Q: The target is a ricin B lectin domain-containing protein from Rhizopogon: MNPVHSDGNDKSRCHIRYKGLYNIFSNAVKTAAATILPGEDVLRGITKTSKKWTLTYVDRDNGICMISDTLQGGFLGLKQIPDVEMIGAIYLSGDQQRWILEKAGDDYTISQVVNGEERFWYLASLGDTIKTSSSEDKQTWVFEPTY

The starting minibinder is: MKLRRVTLEPSSDSPGDIVIIELEDGRHVIIKVRKDENGNKRFYLLIPDEDGDTFTVYEISEESARRIVEAAKANGDRVIEFIRR

The two are predicted to dock like this:
Amino acid sequence: MNPVHSDGNDKSRCHIRYKGLYNIFSNAVKTAAATILPGEDVLRGITKTSKKWTLTYVDRDNGICMISDTLQGGFLGLKQIPDVEMIGAIYLSGDQQRWILEKAGDDYTISQVVNGEERFWYLASLGDTIKTSSSEDKQTWVFEPTY
Amino acid sequence: MKLRRVTLEPSSDSPGDIVIIELEDGRHVIIKVRKDENGNKRFYLLIPDEDGDTFTVYEISEESARRIVEAAKANGDRVIEFIRR
């Protein structure tokens, strides 16, 4: 197999588009999708849902984007003053926060820099809230395009 | 069981307690518990819509919520409880 030919194919197959609708699934907790339940504003990992998130790049070369709710509007982000019992939780709000997407194999890590440290999306178990955690706990996430 | 379709507004006390029931065919039904302004527990049945992007929400009684969970356990369905203390 010629390496030159492989490079071309790999670039086109794994690319997250500049803008689009995506389901976001946990690799650590298989089948769990990033979802906001009715009556809540916090992100959870729930199976058997196909919540659609709008991905908008701010700086594609550096993987900087916003993730927003297609139906309600609003952007995923951290609270300025964290709830002690919800440390690192991710909320839907009007605050246009940015996330760093970094390729890890065929999937992506999702992070922000908080007080000089990278904080990565982390899901402990099905039904739990998705939180940001240290780089030792970083997980990968599947962005599946929807049409 | 008494089913009253409702719309739930987001609240600052999320996340609340939930119970996830995995049916034999792989579908999930969620019971959500929420405290009202008087501290009384209110119970809701969340059913994923066919598009999977949204939920239909019914308010149910505490008795109905208990019966659903008990029936699921008796039927051997997987029941996952995420209850904060």
């Amino acid at each position: 197999m010629n390496p030159v030919h492989s490079d071309g194919n790999d670039k086109s197959r794994c690319h997250i588009r500049y803008k689009g609708l995506y389901n976001i699934f946990s690799n650590a907790v298989k089948t769990a999708a990033a979802t906001i339940l009715p009556g809540e504003d916090v992100l959870r990992g729930i199976t058997k849902t196909s919540k659609k998130w709008t991905l908008t790049y701010v700086d594609r070369d550096n993987g900087i984007c916003m993730i927003s709710d297609t139906l309600q509007g609003g952007f995923l982000g951290l609270k300025q003053i964290p709830d002690v019992e919800m440390i690192g939780a991710i909320y839907l709000s009007g605050d246009q926060q940015r996330w760093i997407l970094e390729k890890a194999g065929d999937d992506y890590t999702i992070s922000q820099v908080v007080n000089g440290e990278e904080r990565f999306w982390y899901l402990a178990s099905l039904g739990d809230t998705i939180k940001t955690s240290s780089s030792e706990d970083k997980q990968t996430w599947v962005f599946e395009p929807t049409y | 069981m008494k089913l009253r379709r409702v719309t739930l507004e987001p609240s600052s006390d999320s996340p609340g307690d939930i119970v996830i029931i995995e049916l034999e065919d792989g579908r999930h039904v969620i019971i959500k518990v929420r405290k009202d302004e008087n501290g009384n527990k209110r119970f809701y049945l969340l059913i994923p819509d066919e598009d999977g992007d949204t939920f239909t929400v019914y308010e149910i009684s505490e008795e109905s919520a208990r019966r659903i969970v008990e029936a699921a356990k008796a039927n051997g369905d997987r029941v996952i409880e995420f209850i904060r203390r």

All structures and outcomes here are computed predictions, and none has been checked by experiment.

The first step changes the binder from E to K at position 9, S to R at 14, R to H at 42 and R to N at 84. What happens?

A: Predicted affinity stays about level, so the starting design remains the parent sequence. Loop residue 14 trades contacts with target E40 and D41 for a salt bridge to E85, while loop residue 84 loses its hydrogen bond to the E85 backbone. These changes may offset each other. Binder positions 9 and 42 contribute little contact in either form.

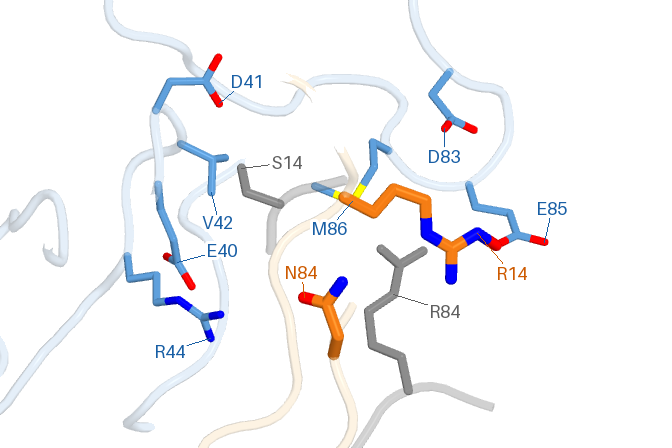
Replacements S to R at 14 and R to N at 84 near target E40, D41 and E85, with old side chains gray, new ones orange and target residues blue. The close-ups each come from a single predicted structure, whose polar contacts are dashed; the discussion ignores those that don't recur across predictions.

Q: What about I to S at position 18, with G to D at 26?

A: The modelled interface deteriorates sharply, and the binder has no reliable placement. I18, on the first strand, lies against target L37, R44 and G127, a surface that small, polar serine would probably cover poorly. G26 only grazes target K48, but its replacement may also matter.

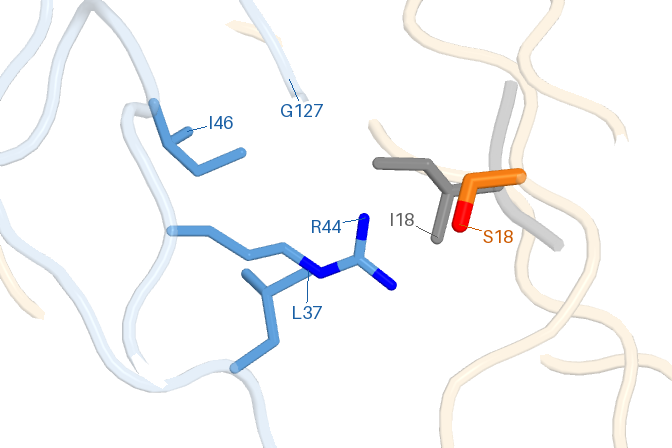
I to S at 18, overlaid on the parent pose, with target L37, R44 and G127.

Q: And P to A at position 15, with V to E at 57?

A: This variant is predicted to bind far more weakly, with no dependable binding position. Loop residue P15 touches target V42, M86 and T129, and V57, on the fourth strand, touches target P38. Alanine could loosen the loop, and glutamate would put a charge against a nonpolar ring.

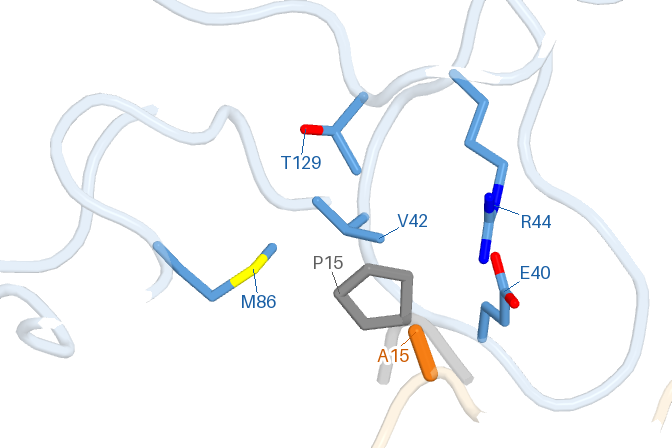
P to A at 15, overlaid on the parent pose, with target V42, M86 and T129.

Q: How does E to D at position 22 fare, together with K to M at 32?

A: Predicted affinity rises, and this becomes the parent sequence. K32, on the second strand, forms a salt bridge with target E40 but sits near the like charge of target R44. Methionine gives up the bridge, removes that repulsion and touches both L37 and E40. Binder D13 also gains a salt bridge to target K79. Position 22 makes no steady contact either way, so methionine is the likelier cause, though it is not isolated.

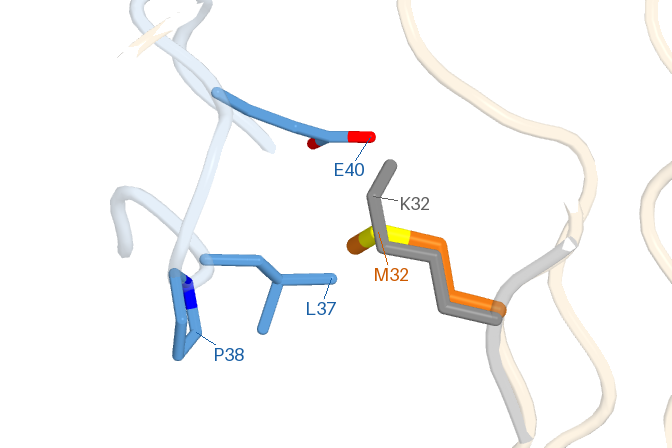
K to M at 32, with target L37, P38 and E40.

Q: The next step combines L to K at position 8, P to S at 15, G to L at 16 and I to V at 20. What follows?

A: Predicted affinity falls steeply, and the binding arrangement becomes uncertain. In the parent's loop, L8 rests on target P38 and G39, P15 meets M86 and T129, and the G16 backbone hydrogen-bonds to E40 and R44. Added charge, lost rigidity or extra bulk could each disturb this stretch. Binder I20 has only marginal contacts.

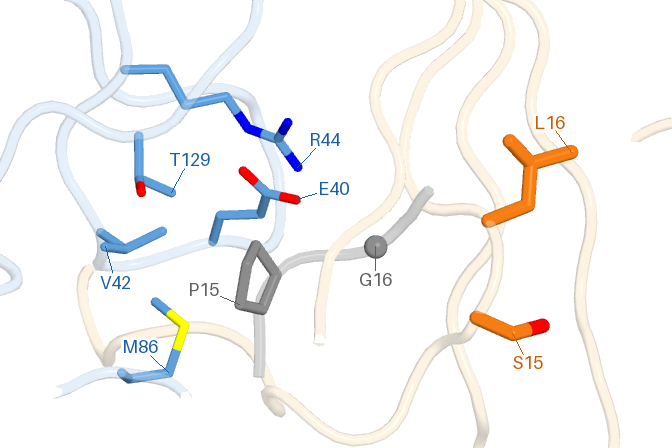
P to S at 15 and G to L at 16, overlaid on the parent pose, with target E40, R44, M86 and T129.

Q: What comes of P to K at position 10 and F to V at 55?

A: The modelled interface deteriorates greatly. Loop residue K10 gains contact with target G39, but position 55, on the fourth strand, goes from covering target L37, P38 and T49 to reaching only P38. The backbone hydrogen bond between binder G52 and target S50 also disappears. Valine may be too short to fill the ring's place.

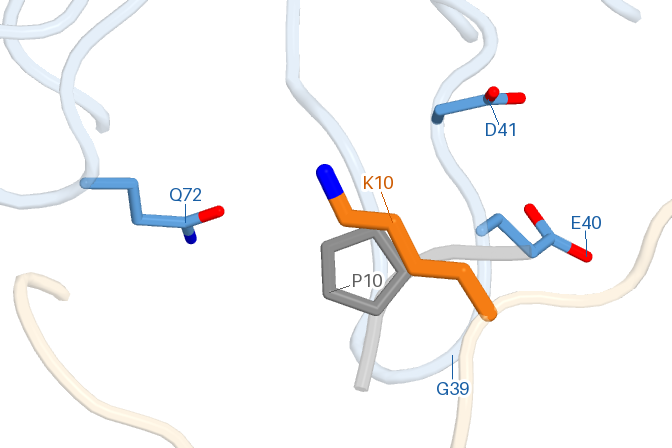
P to K at 10, with target G39, E40 and D41.

Q: How about L to Q at position 8, G to N at 16, R to N at 34 and I to W at 80?

A: Much weaker binding is predicted, without a trustworthy pose. The loop contacts of L8 and G16 with target P38, G39, E40 and R44 are again at stake. Tryptophan may also crowd target L126, which I80 touches from the fifth strand, whereas R34 merely skims target G39. No single replacement can be blamed.

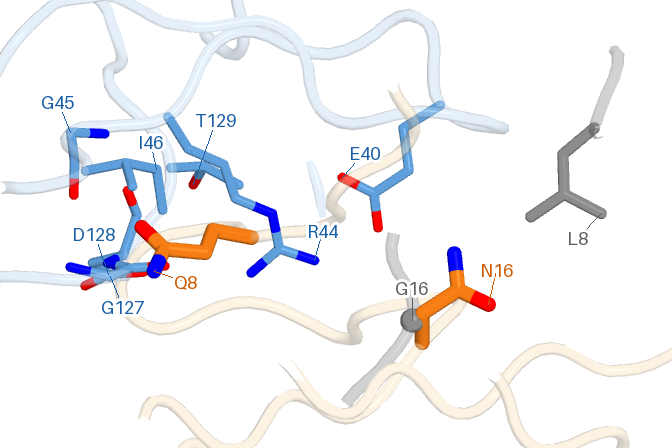
L to Q at 8 and G to N at 16, overlaid on the parent pose, with target E40 and R44.

Q: What does L to P at position 8 do, alongside F to L at 82?

A: Predicted affinity falls. P8 keeps target P38 but loses G39, and binder S11 loses its backbone hydrogen bond to G39, suggesting that proline reshapes the loop. On the fifth strand, F82 spans target L126, G127 and D128, while leucine reaches only G127. That smaller footprint need not be the cause.

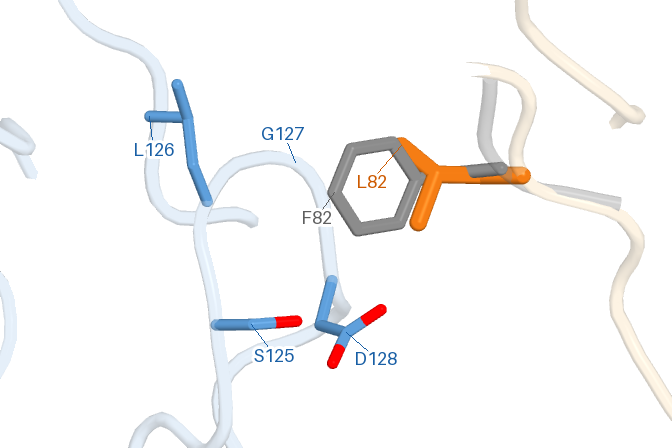
F to L at 82, with target L126, G127 and D128.

Q: And I to K at position 30, with F to Y at 55?

A: The variant is predicted to bind much more weakly, and its placement is unresolved. I30, on the second strand, contacts target L37 and I46, so lysine would bring a charge into a hydrophobic patch. That seems more disruptive than adding a hydroxyl to the ring at 55, although this step cannot separate them.

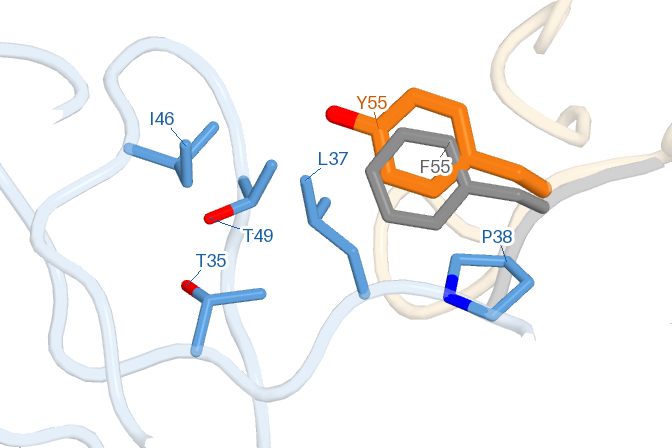
F to Y at 55, overlaid on the parent pose, with target L37, P38 and T49.

Q: What is the effect of P to Q at position 15 and H to R at 28?

A: The modelled interface deteriorates severely, leaving no credible pose. Glutamine removes the proline ring that meets target M86 and T129. H28, on the second strand, lies against target T47 and K48, where arginine might be repelled by the lysine.

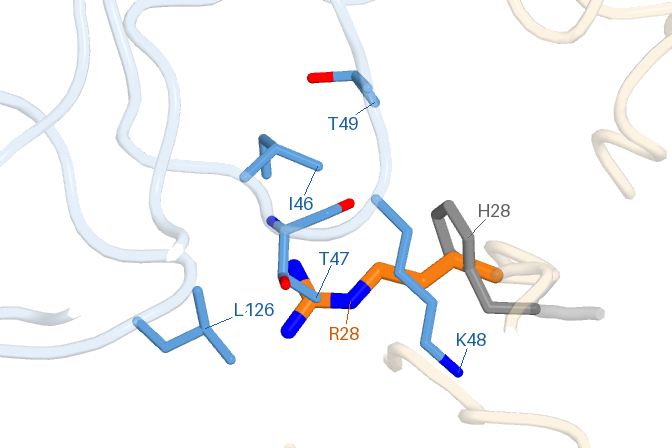
H to R at 28, overlaid on the parent pose, with target T47 and K48.

Q: What happens with P to K at position 15 and F to V at 55?

A: Predicted affinity falls a long way. K15 forms a salt bridge with target D83 and keeps M86, but loses T129. V55 again reaches only target P38, and binder G52 again loses its bond to target S50. The repeated pattern suggests that position 55 needs a large side chain, though losing P15 may contribute.

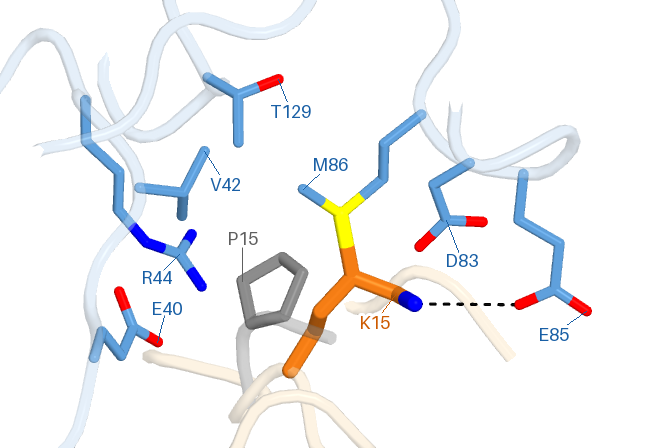
P to K at 15, with target D83, M86 and T129.

Q: How do M to N at position 32 and R to S at 34 compare with the parent sequence?

A: Far weaker binding is predicted, with no well-defined placement. Both sit on the second strand, where R34 hardly reaches the target but M32 lies against target L37 and E40. Short, polar asparagine probably cannot supply the nonpolar reach that methionine and the lysine stem share.

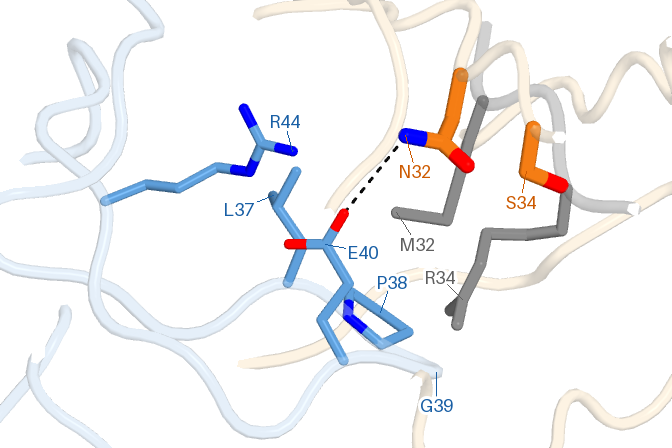
M to N at 32 and R to S at 34, with target L37, G39 and E40.

Q: What about D to E at position 53, with F to V at 82?

A: The modelled interface improves, and both replacements enter the parent sequence. Loop residue E53 keeps aspartate's salt bridge to target K51 and hydrogen bond to the K52 backbone, and its extra length reaches L71. Binder G52 gains hydrogen bonds to target T49 and S50. V82 touches only target G127, so a large ring appears unnecessary there, which points toward the proline at 8 as the earlier problem.

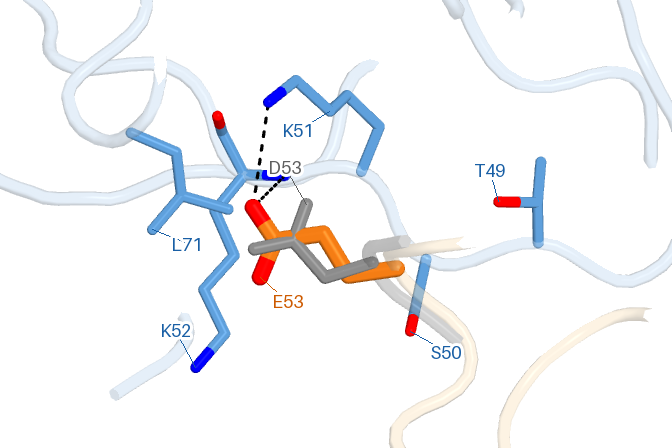
D to E at 53, with target K51, K52 and L71.

Q: And H to F at position 28, with R to D at 84?

A: Predicted affinity is essentially unchanged, and the parent sequence stays. F28 trades histidine's hydrogen bond to the target T47 backbone for contact with I46 and T49, while keeping K48. D84 loses arginine's salt bridge to target E85 and contact with M86. Gains and losses may balance, or both may be small.

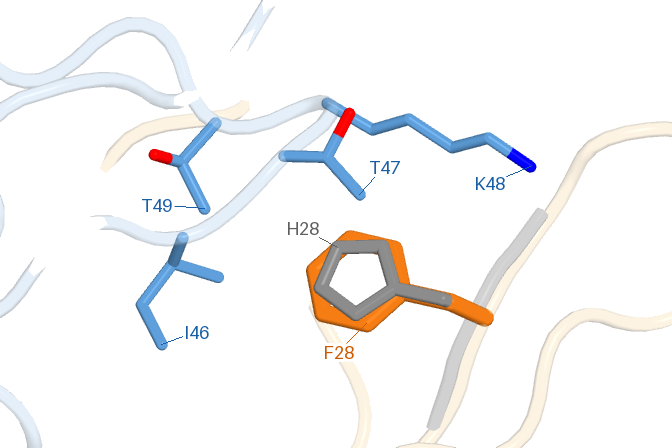
H to F at 28, with target I46, T47, K48 and T49.

Q: What results from G to S at position 16, F to Y at 55, I to T at 80 and R to N at 84?

A: This design is predicted to bind more tightly and becomes the parent sequence. S16 preserves the backbone hydrogen bonds to target E40 and R44, and Y55 still covers L37 and P38, making lysine at 30 the stronger suspect in the earlier pairing. T80 and N84 largely withdraw from the target. Elsewhere, binder D22 gains a hydrogen bond to target T47, and binder H28 shifts from target K48 to I46. The replaced residues' own contacts do not explain the gain.

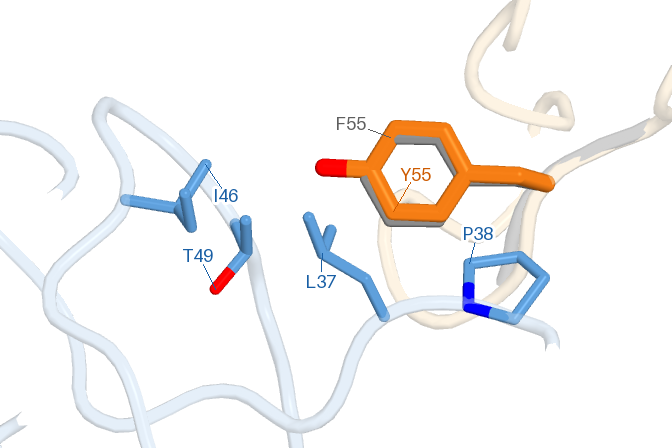
F to Y at 55, with target L37 and P38.

Q: What does I to A at position 20 do, with L to F at 46?

A: Predicted affinity falls. On the first strand, alanine loses isoleucine's contact with target L126. On the third, binder F46 touches target L37 and P38 just as leucine does, but binder L8 loses P38, perhaps displaced by the ring. Either replacement could be responsible.

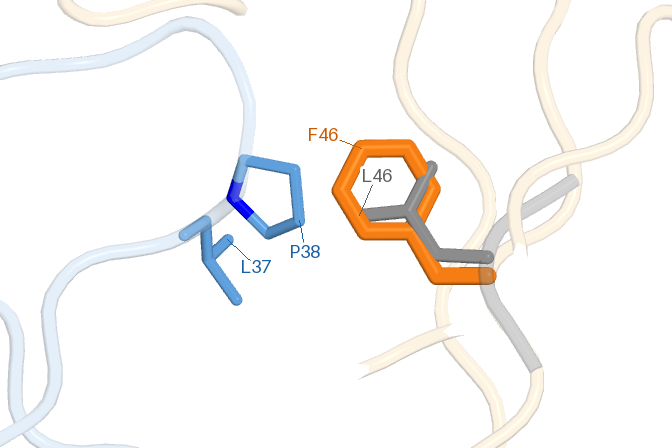
L to F at 46, with target L37 and P38.

Q: Which design is best overall?

A: It is the parent sequence that last gained S16, Y55, T80 and N84, and also carries D22, M32, E53 and V82. It has a confidently modelled interface and is predicted to bind far more tightly than the start.

Its sequence is: MKLRRVTLEPSSDSPSDIVIIDLEDGRHVIIMVRKDENGNKRFYLLIPDEDGETYTVYEISEESARRIVEAAKANGDRVTEVINR

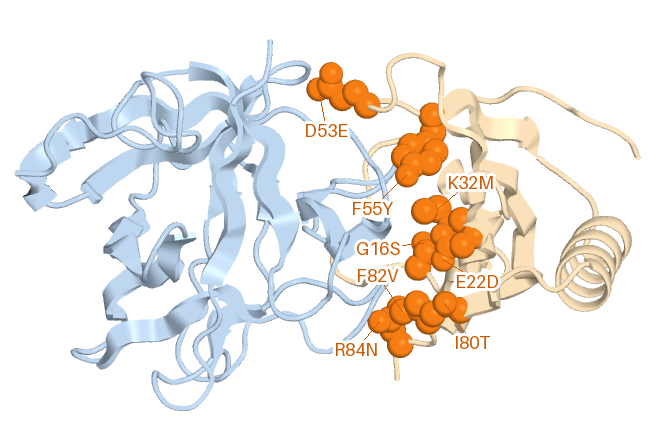
The final complex, with the target pale blue, the binder pale orange and side chains that differ from the start as orange spheres.

Q: What does this target want from a binder?

A: The predictions favor hydrophobic cover over target L37, P38 and I46, supplied by binder L8, I18, I30, M32, L46 and V57, with an aromatic ring at 55. In the binder's first loop, they favor proline at 15 and a small residue at 16, preserving backbone hydrogen bonds to target G39, E40 and R44. Around the edges, binder E53 suits target K51 and L71, binder D22 and H28 bond to target T47, and binder I20 meets target L126. Positions 82 and 84 appear more forgiving.

Because the replacements come in groups, the cautions are inferences: avoid charged or small polar side chains on the hydrophobic patch, shrinking position 55, and trading loop shape or nonpolar contact for a new salt bridge.